Q: The target is a plasmid pRiA4b Orf3-like domain-containing protein from Flavobacteriales: MLLKFRIILNVKEDVLRDIIIDSNIKLIQFSRVISNAFGFDSSEISTFHYSNQDWEQLDEIKIFKIDDDDEIMDNVPISNFFISEGDKLIFIYDFLNYWTFFVELYDLDDIKKIDKDFNILNSIGEVPDKPPSNIFDSTKDSNDIEFDDNYTD

The starting design is a 70-residue minibinder: QTLAELRAELERLIAEFRAVERETGDERLIRDYLRRIFRVLARVAEKDPDGLKRMGERGARVRRRHRAGQ

Folding the sequences together gives this model.
Amino acid sequence: MLLKFRIILNVKEDVLRDIIIDSNIKLIQFSRVISNAFGFDSSEISTFHYSNQDWEQLDEIKIFKIDDDDEIMDNVPISNFFISEGDKLIFIYDFLNYWTFFVELYDLDDIKKIDKDFNILNSIGEVPDKPPSNIFDSTKDSNDIEFDDNYTD
Amino acid sequence: QTLAELRAELERLIAEFRAVERETGDERLIRDYLRRIFRVLARVAEKDPDGLKRMGERGARVRRRHRAGQ
């Protein structure tokens, strides 16, 4: 079964990739696919978080064995996390820059075949040189008021 | 501990983790660095828990502008 994802980078510009990928791909492989789809070389530390329909960053999905009793999910197929259209995860790449990605399953396709691990179906925008405000930025007032009020949908 | 101090600590931990990974591949030491890295990230998140919730509004707005499967 093939899964279609929309992956949105959390930056001021519109930057996204739509991809089609095998549902049996392991979570650790999926992390490399996401970062490569945006032009990163997958050399930085990354992780996933559970999410909900509001794109809240919930509990971390453990992909690194830290304690002996950790049950890590790096080799779990992505079909365990993405079952229905609208299912979402958050992906964080590079813990100093904190590039944040909104990952949504938007379609399932059991007919199409791909000859590679994944294909890019759509590409909008490019990753900017620097991330916008991230978790290390304490300037709340500029982030909440000045930029969002000027935005028109 | 300030966000600037936490970022500086995180930067140092990541650099040391990369050095161990490259030079030795010592799994116990790698796990210790990862534990310390994730602990710093957790402390950063505690300083602005509402900021993580606000991220989703931007993602939802971009999603509405670009219908899936265009």
């Amino acid at each position: 079964m093939l899964l279609k994802f929309r992956i949105i980078l959390n930056v001021k510009e519109d930057v996204l990739r739509d991809i089609i990928i095998d549902s049996n791909i392991k979570l650790i492989q999926f992390s490399r696919v996401i970062s490569n789809a945006f032009g990163f070389d997958s050399s930085e530390i990354s992780t996933f978080h559970y999410s909900n329909q509001d794109w809240e960053q919930l509990d971390e999905i453990k992909i690194f064995k830290i304690d002996d009793d950790d049950e890590i999910m790096d080799n779990v197929p992505i079909s365990n996390f993405f079952i229905s259209e609208g299912d979402k995860l958050i992906f964080i790449y590079d813990f100093l820059n904190y590039w944040t990605f909104f990952v949504e399953l938007y379609d399932l396709d059991d007919i199409k075949k791909i000859d590679k691990d994944f294909n890019i179906l759509n590409s909008i925008g490019e990753v900017p040189d620097k991330p916008p405000s991230n978790i290390f930025d304490s300037t709340k007032d500029s982030n909440d008021i000045e930029f969002d009020d000027n935005y028109t949908d | 501990q300030t966000l600037a101090e936490l970022r500086a600590e995180l930067e140092r931990l990541i650099a040391e983790f990369r050095a161990v990974e490259r030079e030795t591949g010592d799994e116990r030491l790698i796990r210790d660095y990862l534990r310390r890295i994730f602990r710093v990230l957790a402390r950063v998140a505690e300083k602005d828990p509402d900021g993580l919730k606000r991220m989703g509004e931007r993602g939802a707005r971009v999603r509405r502008r670009h219908r899936a499967g265009q």

How does it sit on the target?

A: Every structure and outcome here is a computational prediction, and none is measured. The binder has two helices and a tail. The first helix lies against target F95, L96 and F136. The second runs from target F64 and I66, past F95, to the strands bearing I8 and E104. The tail reaches target R6 and Y106.

Q: Trial 1 makes the binder substitutions F17Y and G59A. F17 rests on target I45, while G59 grazes target I8, W55 and F102. Is the variant predicted to outperform the start?

A: Yes, and it becomes the current lead. Y17 still meets target I45, A59 settles against F102, and the tail gains backbone hydrogen bonds to target D18 and N122. Alanine may fill a small gap and steady the helix, but neither substitution can be credited alone.

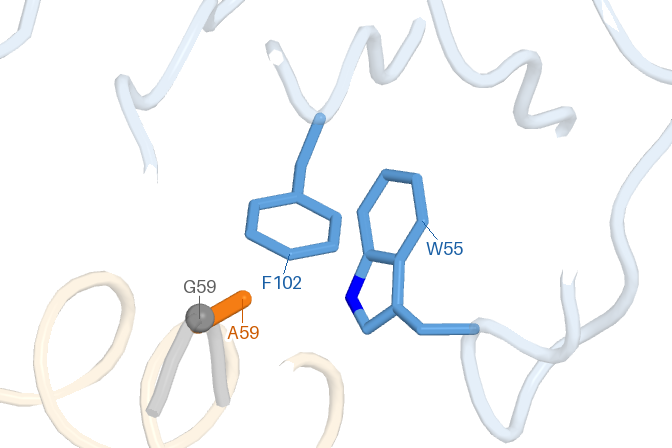
G59A near target W55 and F102, with the old side chain gray, the new one orange and target residues blue. Each close-up shows one of several predicted models, with close polar atoms joined by dashes; the text goes by what most predictions agree on, which may be fewer bonds.

Q: Trial 2 is R67Y, in the tail, where the arginine has backbone hydrogen bonds with target R6 and N122. Does it improve or worsen predicted binding?

A: Neither; it looks neutral, so the current lead stays. Y67 lies against target R6, L16 and D18 and hydrogen-bonds to D18. Binder R63 and H66 lose their backbone bonds to target R6, which may cancel the gain.

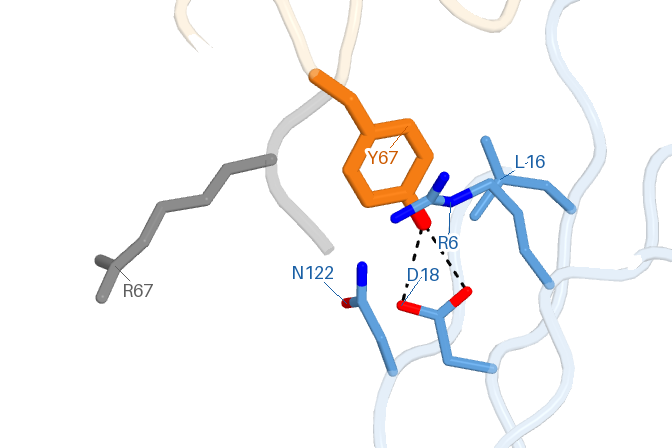
R67Y with target R6, L16, D18 and N122.

Q: Trial 3 pairs R18V with R63K. R18 hydrogen-bonds to the backbone of target S43; R63 has a backbone bond to target R6 and a salt bridge with E104. Is predicted binding preserved?

A: No, it's greatly reduced. The binder cannot be placed with confidence, so there are no new contacts to interpret, and either substitution could be responsible.

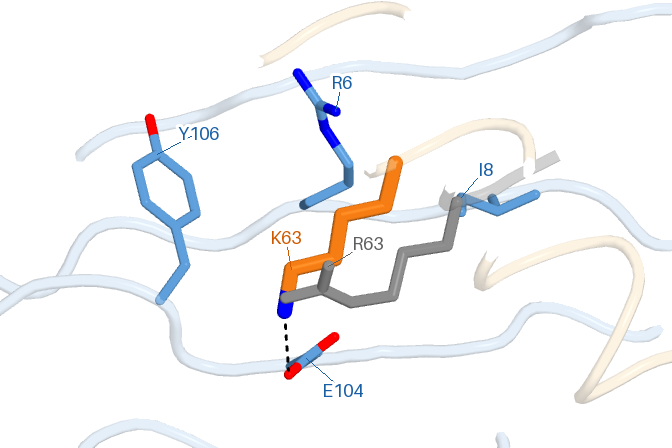
R63K with target R6, I8, E104 and Y106.

Q: Trial 4 combines E9R and Q70D. E9 has no lasting target contact, and the terminal Q70 makes backbone bonds to target K4 and K112. My colleague expects poorer binding than the current lead. Do the predictions agree?

A: Yes, much poorer. R9 finds no stable partner, and D70 only brushes target K4, K112 and L121. The binder shifts, parting its L10 from target F95 and its R31 from target K65 and I66. The rearranged charges may favor another placement, though their effects cannot be separated.

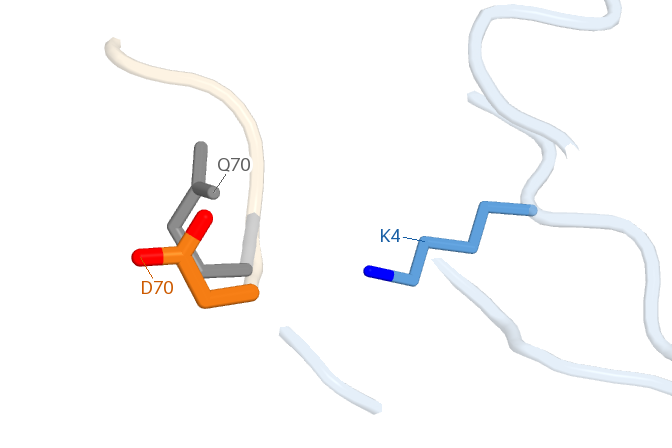
Q70D beside target K4.

Q: Trial 5 is R58I. This second-helix arginine hydrogen-bonds to target N10 and leans on V11. Is the variant a stronger binder in the predictions?

A: No, far weaker. I58 touches target N10 and F102, but the binder moves, separating its L3 from target F136 and its F38 from target F64. A long polar side chain probably suits this target loop better than a branched one that cannot hydrogen-bond.

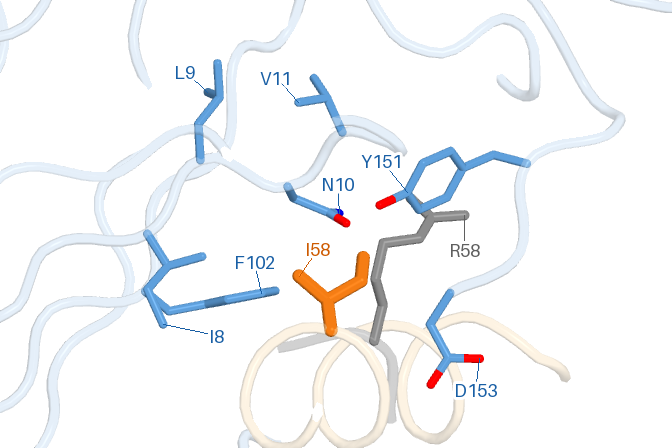
R58I with nearby target residues, including N10, V11 and F102.

Q: Trial 6 is R63G, at the arginine paired with target E104. Does it outperform the current lead in modelled binding?

A: No, it underperforms. G63 keeps the backbone bond to target R6, but the salt bridge goes, and distant binder L34 and F38 lose target F64. The cost could lie in that lost packing as much as in the missing charge.

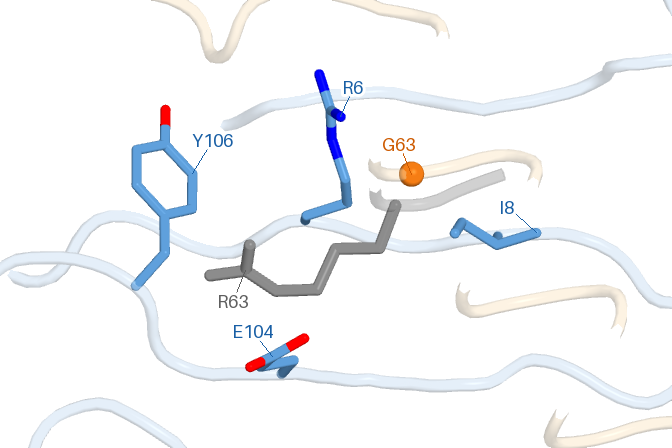
R63G amid target R6, I8, E104 and Y106.

Q: Trial 7 is R7L, in the first helix. R7 hydrogen-bonds to the backbone of target L96 and rests on F136. Does this improve or worsen predicted binding?

A: It worsens it sharply. L7 still touches target F136, but the pose changes: binder L3 leaves F136, and binder L10 leaves target F95 and L96. Despite new contacts on the second helix, arginine's reach and polar tip seem important for seating the first.

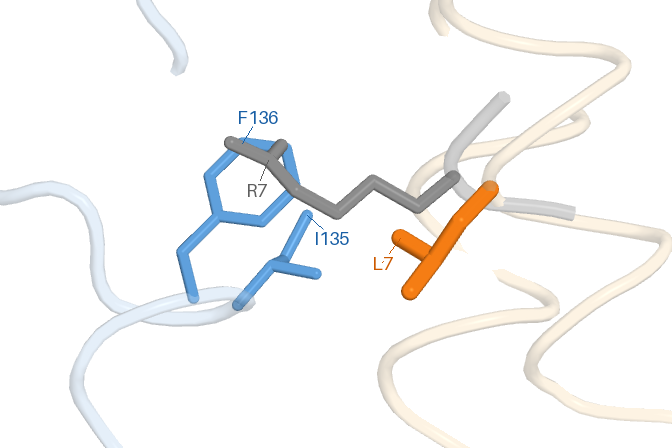
R7L near target I135 and F136, with the old binder laid onto the new pose.

Q: Trial 8 brings A59Q and R63Y. A59 touches target F102, and R63 engages target R6 and E104. Is computed binding preserved?

A: No, it's reduced. Q59 contacts target I8 and F102 and hydrogen-bonds to W55, while Y63 lies on target R6 and I8 without the salt bridge. Binder L41 also loses target Y98. The extra contacts apparently fail to repay the losses, but neither substitution is isolated.

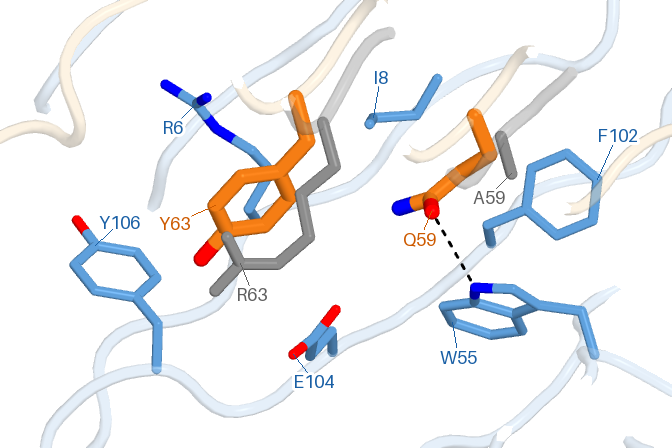
A59Q and R63Y with target R6, I8, W55, F102, E104 and Y106.

Q: Trial 9 makes A4P and P49A, at positions without steady target contact. Is my colleague right to expect poorer binding?

A: No, it is predicted to bind more strongly, and both substitutions join the current lead. Neither new residue holds the target, yet binder F38 gains target T47 and binder D48 gains I135, while some packing on target F136 and Y98 goes. The cause may be helix shape: proline is tolerated near a helix's start but disrupts its middle. Each substitution's share is unknown.

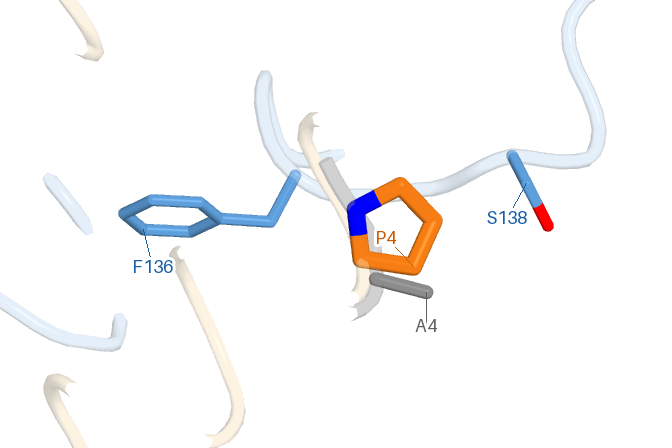
A4P near target F136 and S138, with the old binder laid onto the new pose.

Q: Trial 10 is D48N, at the aspartate now touching target I135. Is this a stronger predicted binder?

A: Yes, stronger, and it becomes the current lead. N48 keeps the contact and hydrogen-bonds to the backbone of target I135. Binder L3 gains target F136 and S138, though binder R58 loses a salt bridge to target D149. The likely advantage is that an amide can donate a hydrogen bond, which a charged aspartate side chain cannot.

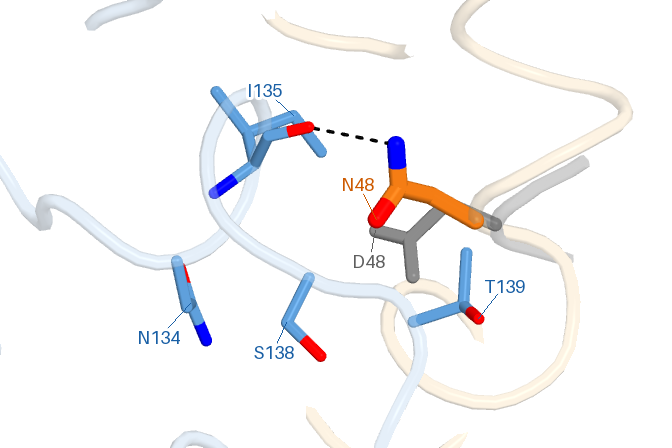
D48N with target N134, I135, S138 and T139.

Q: Trial 11 joins R35Y and H66F. R35 bonds to the backbone of target I66 and pairs with D67. H66 hydrogen-bonds to target D14 and R6 and touches L16 and I124. Is the variant expected to outperform the current lead?

A: No, it underperforms by a wide margin. Y35 merely rests on target I66. F66 keeps its packing and backbone bond to target R6, but loses the hydrogen bond to D14. Lost polar interactions at either site, or both, may be the cause.

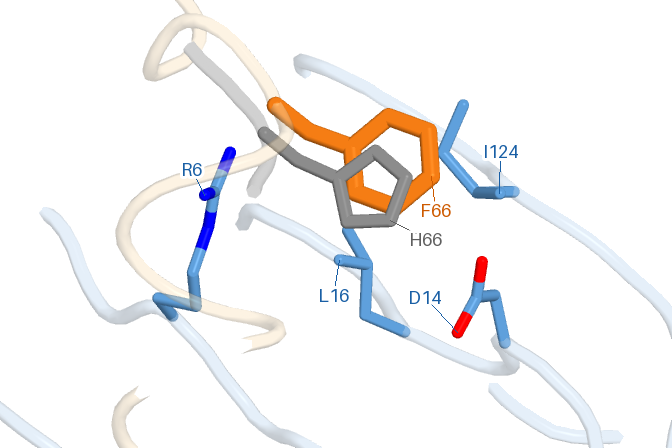
H66F with target R6, D14, L16 and I124.

Q: Trial 12 pairs H66F with R63D, replacing the partners of target D14 and E104. Does that improve or worsen modelled binding?

A: It worsens it. D63 touches target I8 but puts negative charge beside E104, probably causing repulsion. F66 packs without hydrogen bonds, and binder R67 loses its backbone bonds to target R6 and N122. Both variants containing H66F fall behind, but neither tests it alone.

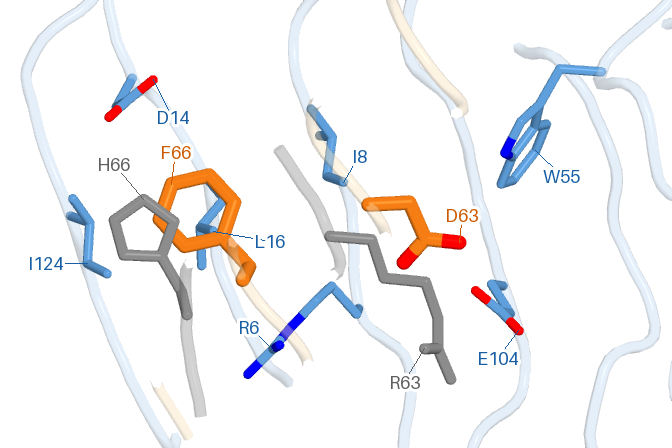
H66F and R63D with target residues including R6, I8, D14 and E104.

Q: Trial 13 is I37L, where the second helix meets target F95. Is predicted binding preserved?

A: No, it's reduced. L37 still meets target F95, and binder L3 loses target S138. The contacts hardly explain the drop; perhaps isoleucine's branching fits the ring better.

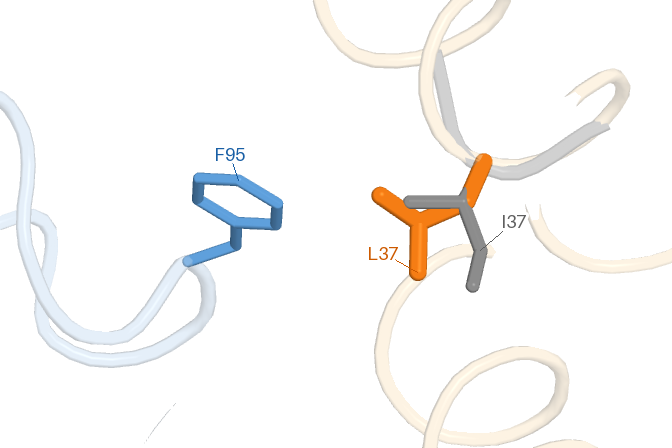
I37L beside target F95.

Q: Trial 14 is R31L. R31 lies along target K65 and I66 and forms a salt bridge with D68. My colleague suspects weaker binding. What is your view?

A: Predicted binding is comparable, and the current lead stays. L31 moves onto target F64, while binder L34 loses target I66 and binder L41 gains Y98. Hydrophobic contact may make up for the salt bridge.

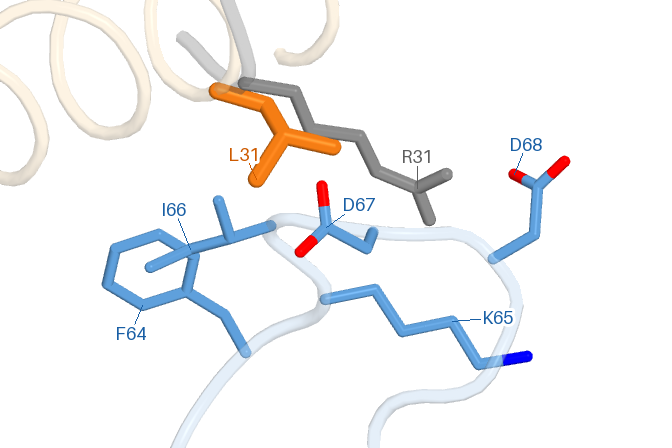
R31L with target F64, K65, I66, D67 and D68.

Q: Trial 15 is V44L, at the valine against target I135 and F136. Is it computed to be a stronger binder?

A: No, weaker. L44 has the same partners, and binder R7 and L41 gain contacts with target L96 and Y98, but binder L3 loses target F136. The larger side chain may crowd a patch that both helices share.

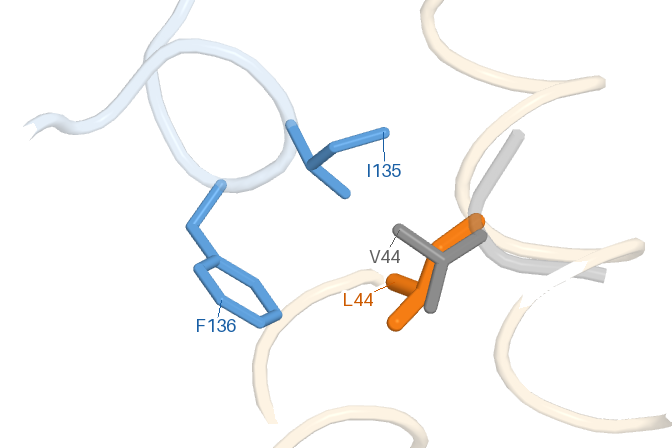
V44L with target I135 and F136.

Q: Trial 16 is L41R, at a leucine touching target F95. Is it predicted to outperform the current lead?

A: No, they perform alike, so leucine stays. R41 touches target T47 and F95, hydrogen-bonds to H49 and Y98, and forms a salt bridge with E60. However, binder L10 loses target F95 and L96, and binder L34 loses I66. The polar network seems only to offset the lost hydrophobic packing.

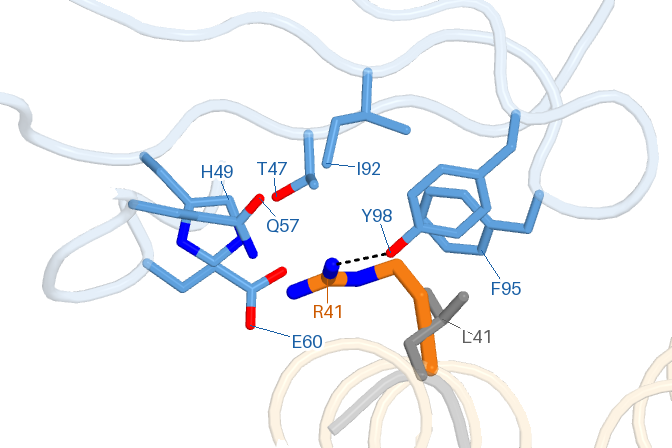
L41R with target residues including T47, H49, E60, F95 and Y98.

Q: Trial 17 makes R63G on the current lead, where R63 still engages target R6 and E104. Does it improve or worsen predicted binding here?

A: Neither; it looks neutral and is not kept. G63 again retains the backbone bond and loses the salt bridge, and binder L3 loses target S138. Unlike in trial 6, packing on target F64 survives, suggesting that the arginine's value depends on the rest of the binder.

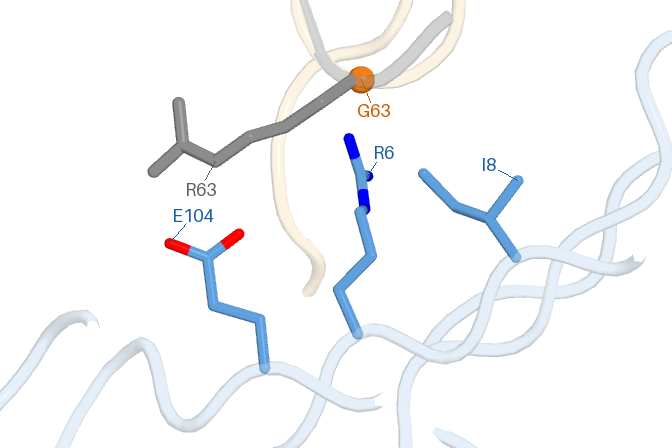
R63G with target R6, I8 and E104.

Q: Which design comes out best overall?

A: The trial 10 design, carrying A4P, F17Y, D48N, P49A and G59A. It is predicted to bind far better than the start, with a confidently modelled interface. Its sequence is: QTLPELRAELERLIAEYRAVERETGDERLIRDYLRRIFRVLARVAEKNADGLKRMGERAARVRRRHRAGQ

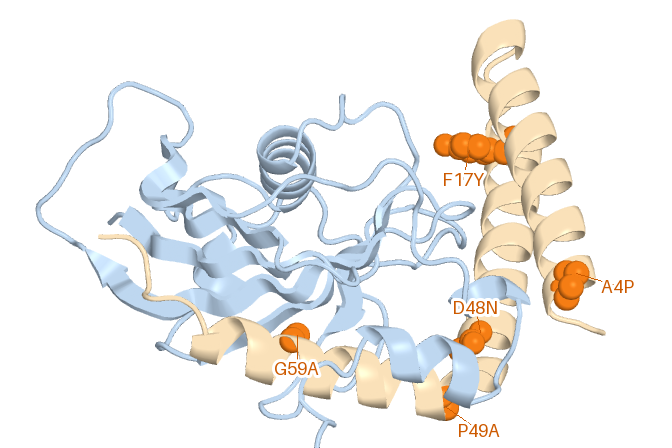
The final complex, with the target pale blue, the binder pale orange and side chains that differ from the start as orange spheres.

Q: What does this target want from a binder?

A: The predictions favor a closely fitted hydrophobic core: binder L3, L10 and V44 around target F136, L10, I37, F38 and L41 around target F95, and L34 on target F64 and I66. Even leucine at 37 or 44 costs predicted binding.

Around that core, they favor arginine at binder positions 7 and 58, and asparagine at 48 to reach the backbone of target I135. Paired substitutions give less certain support for keeping binder R35 and H66 beside target D67 and D14, for alanine at 59, and for a second helix free of proline. Arginine is the safest choice at 63, though its salt bridge is not always needed, while 31, 41 and 67 each tolerate different chemistry without gain.

Above all, the predictions discourage substitutions that pull the binder off target F64, F95, L96 or F136. A new local contact has to be weighed against what is lost elsewhere.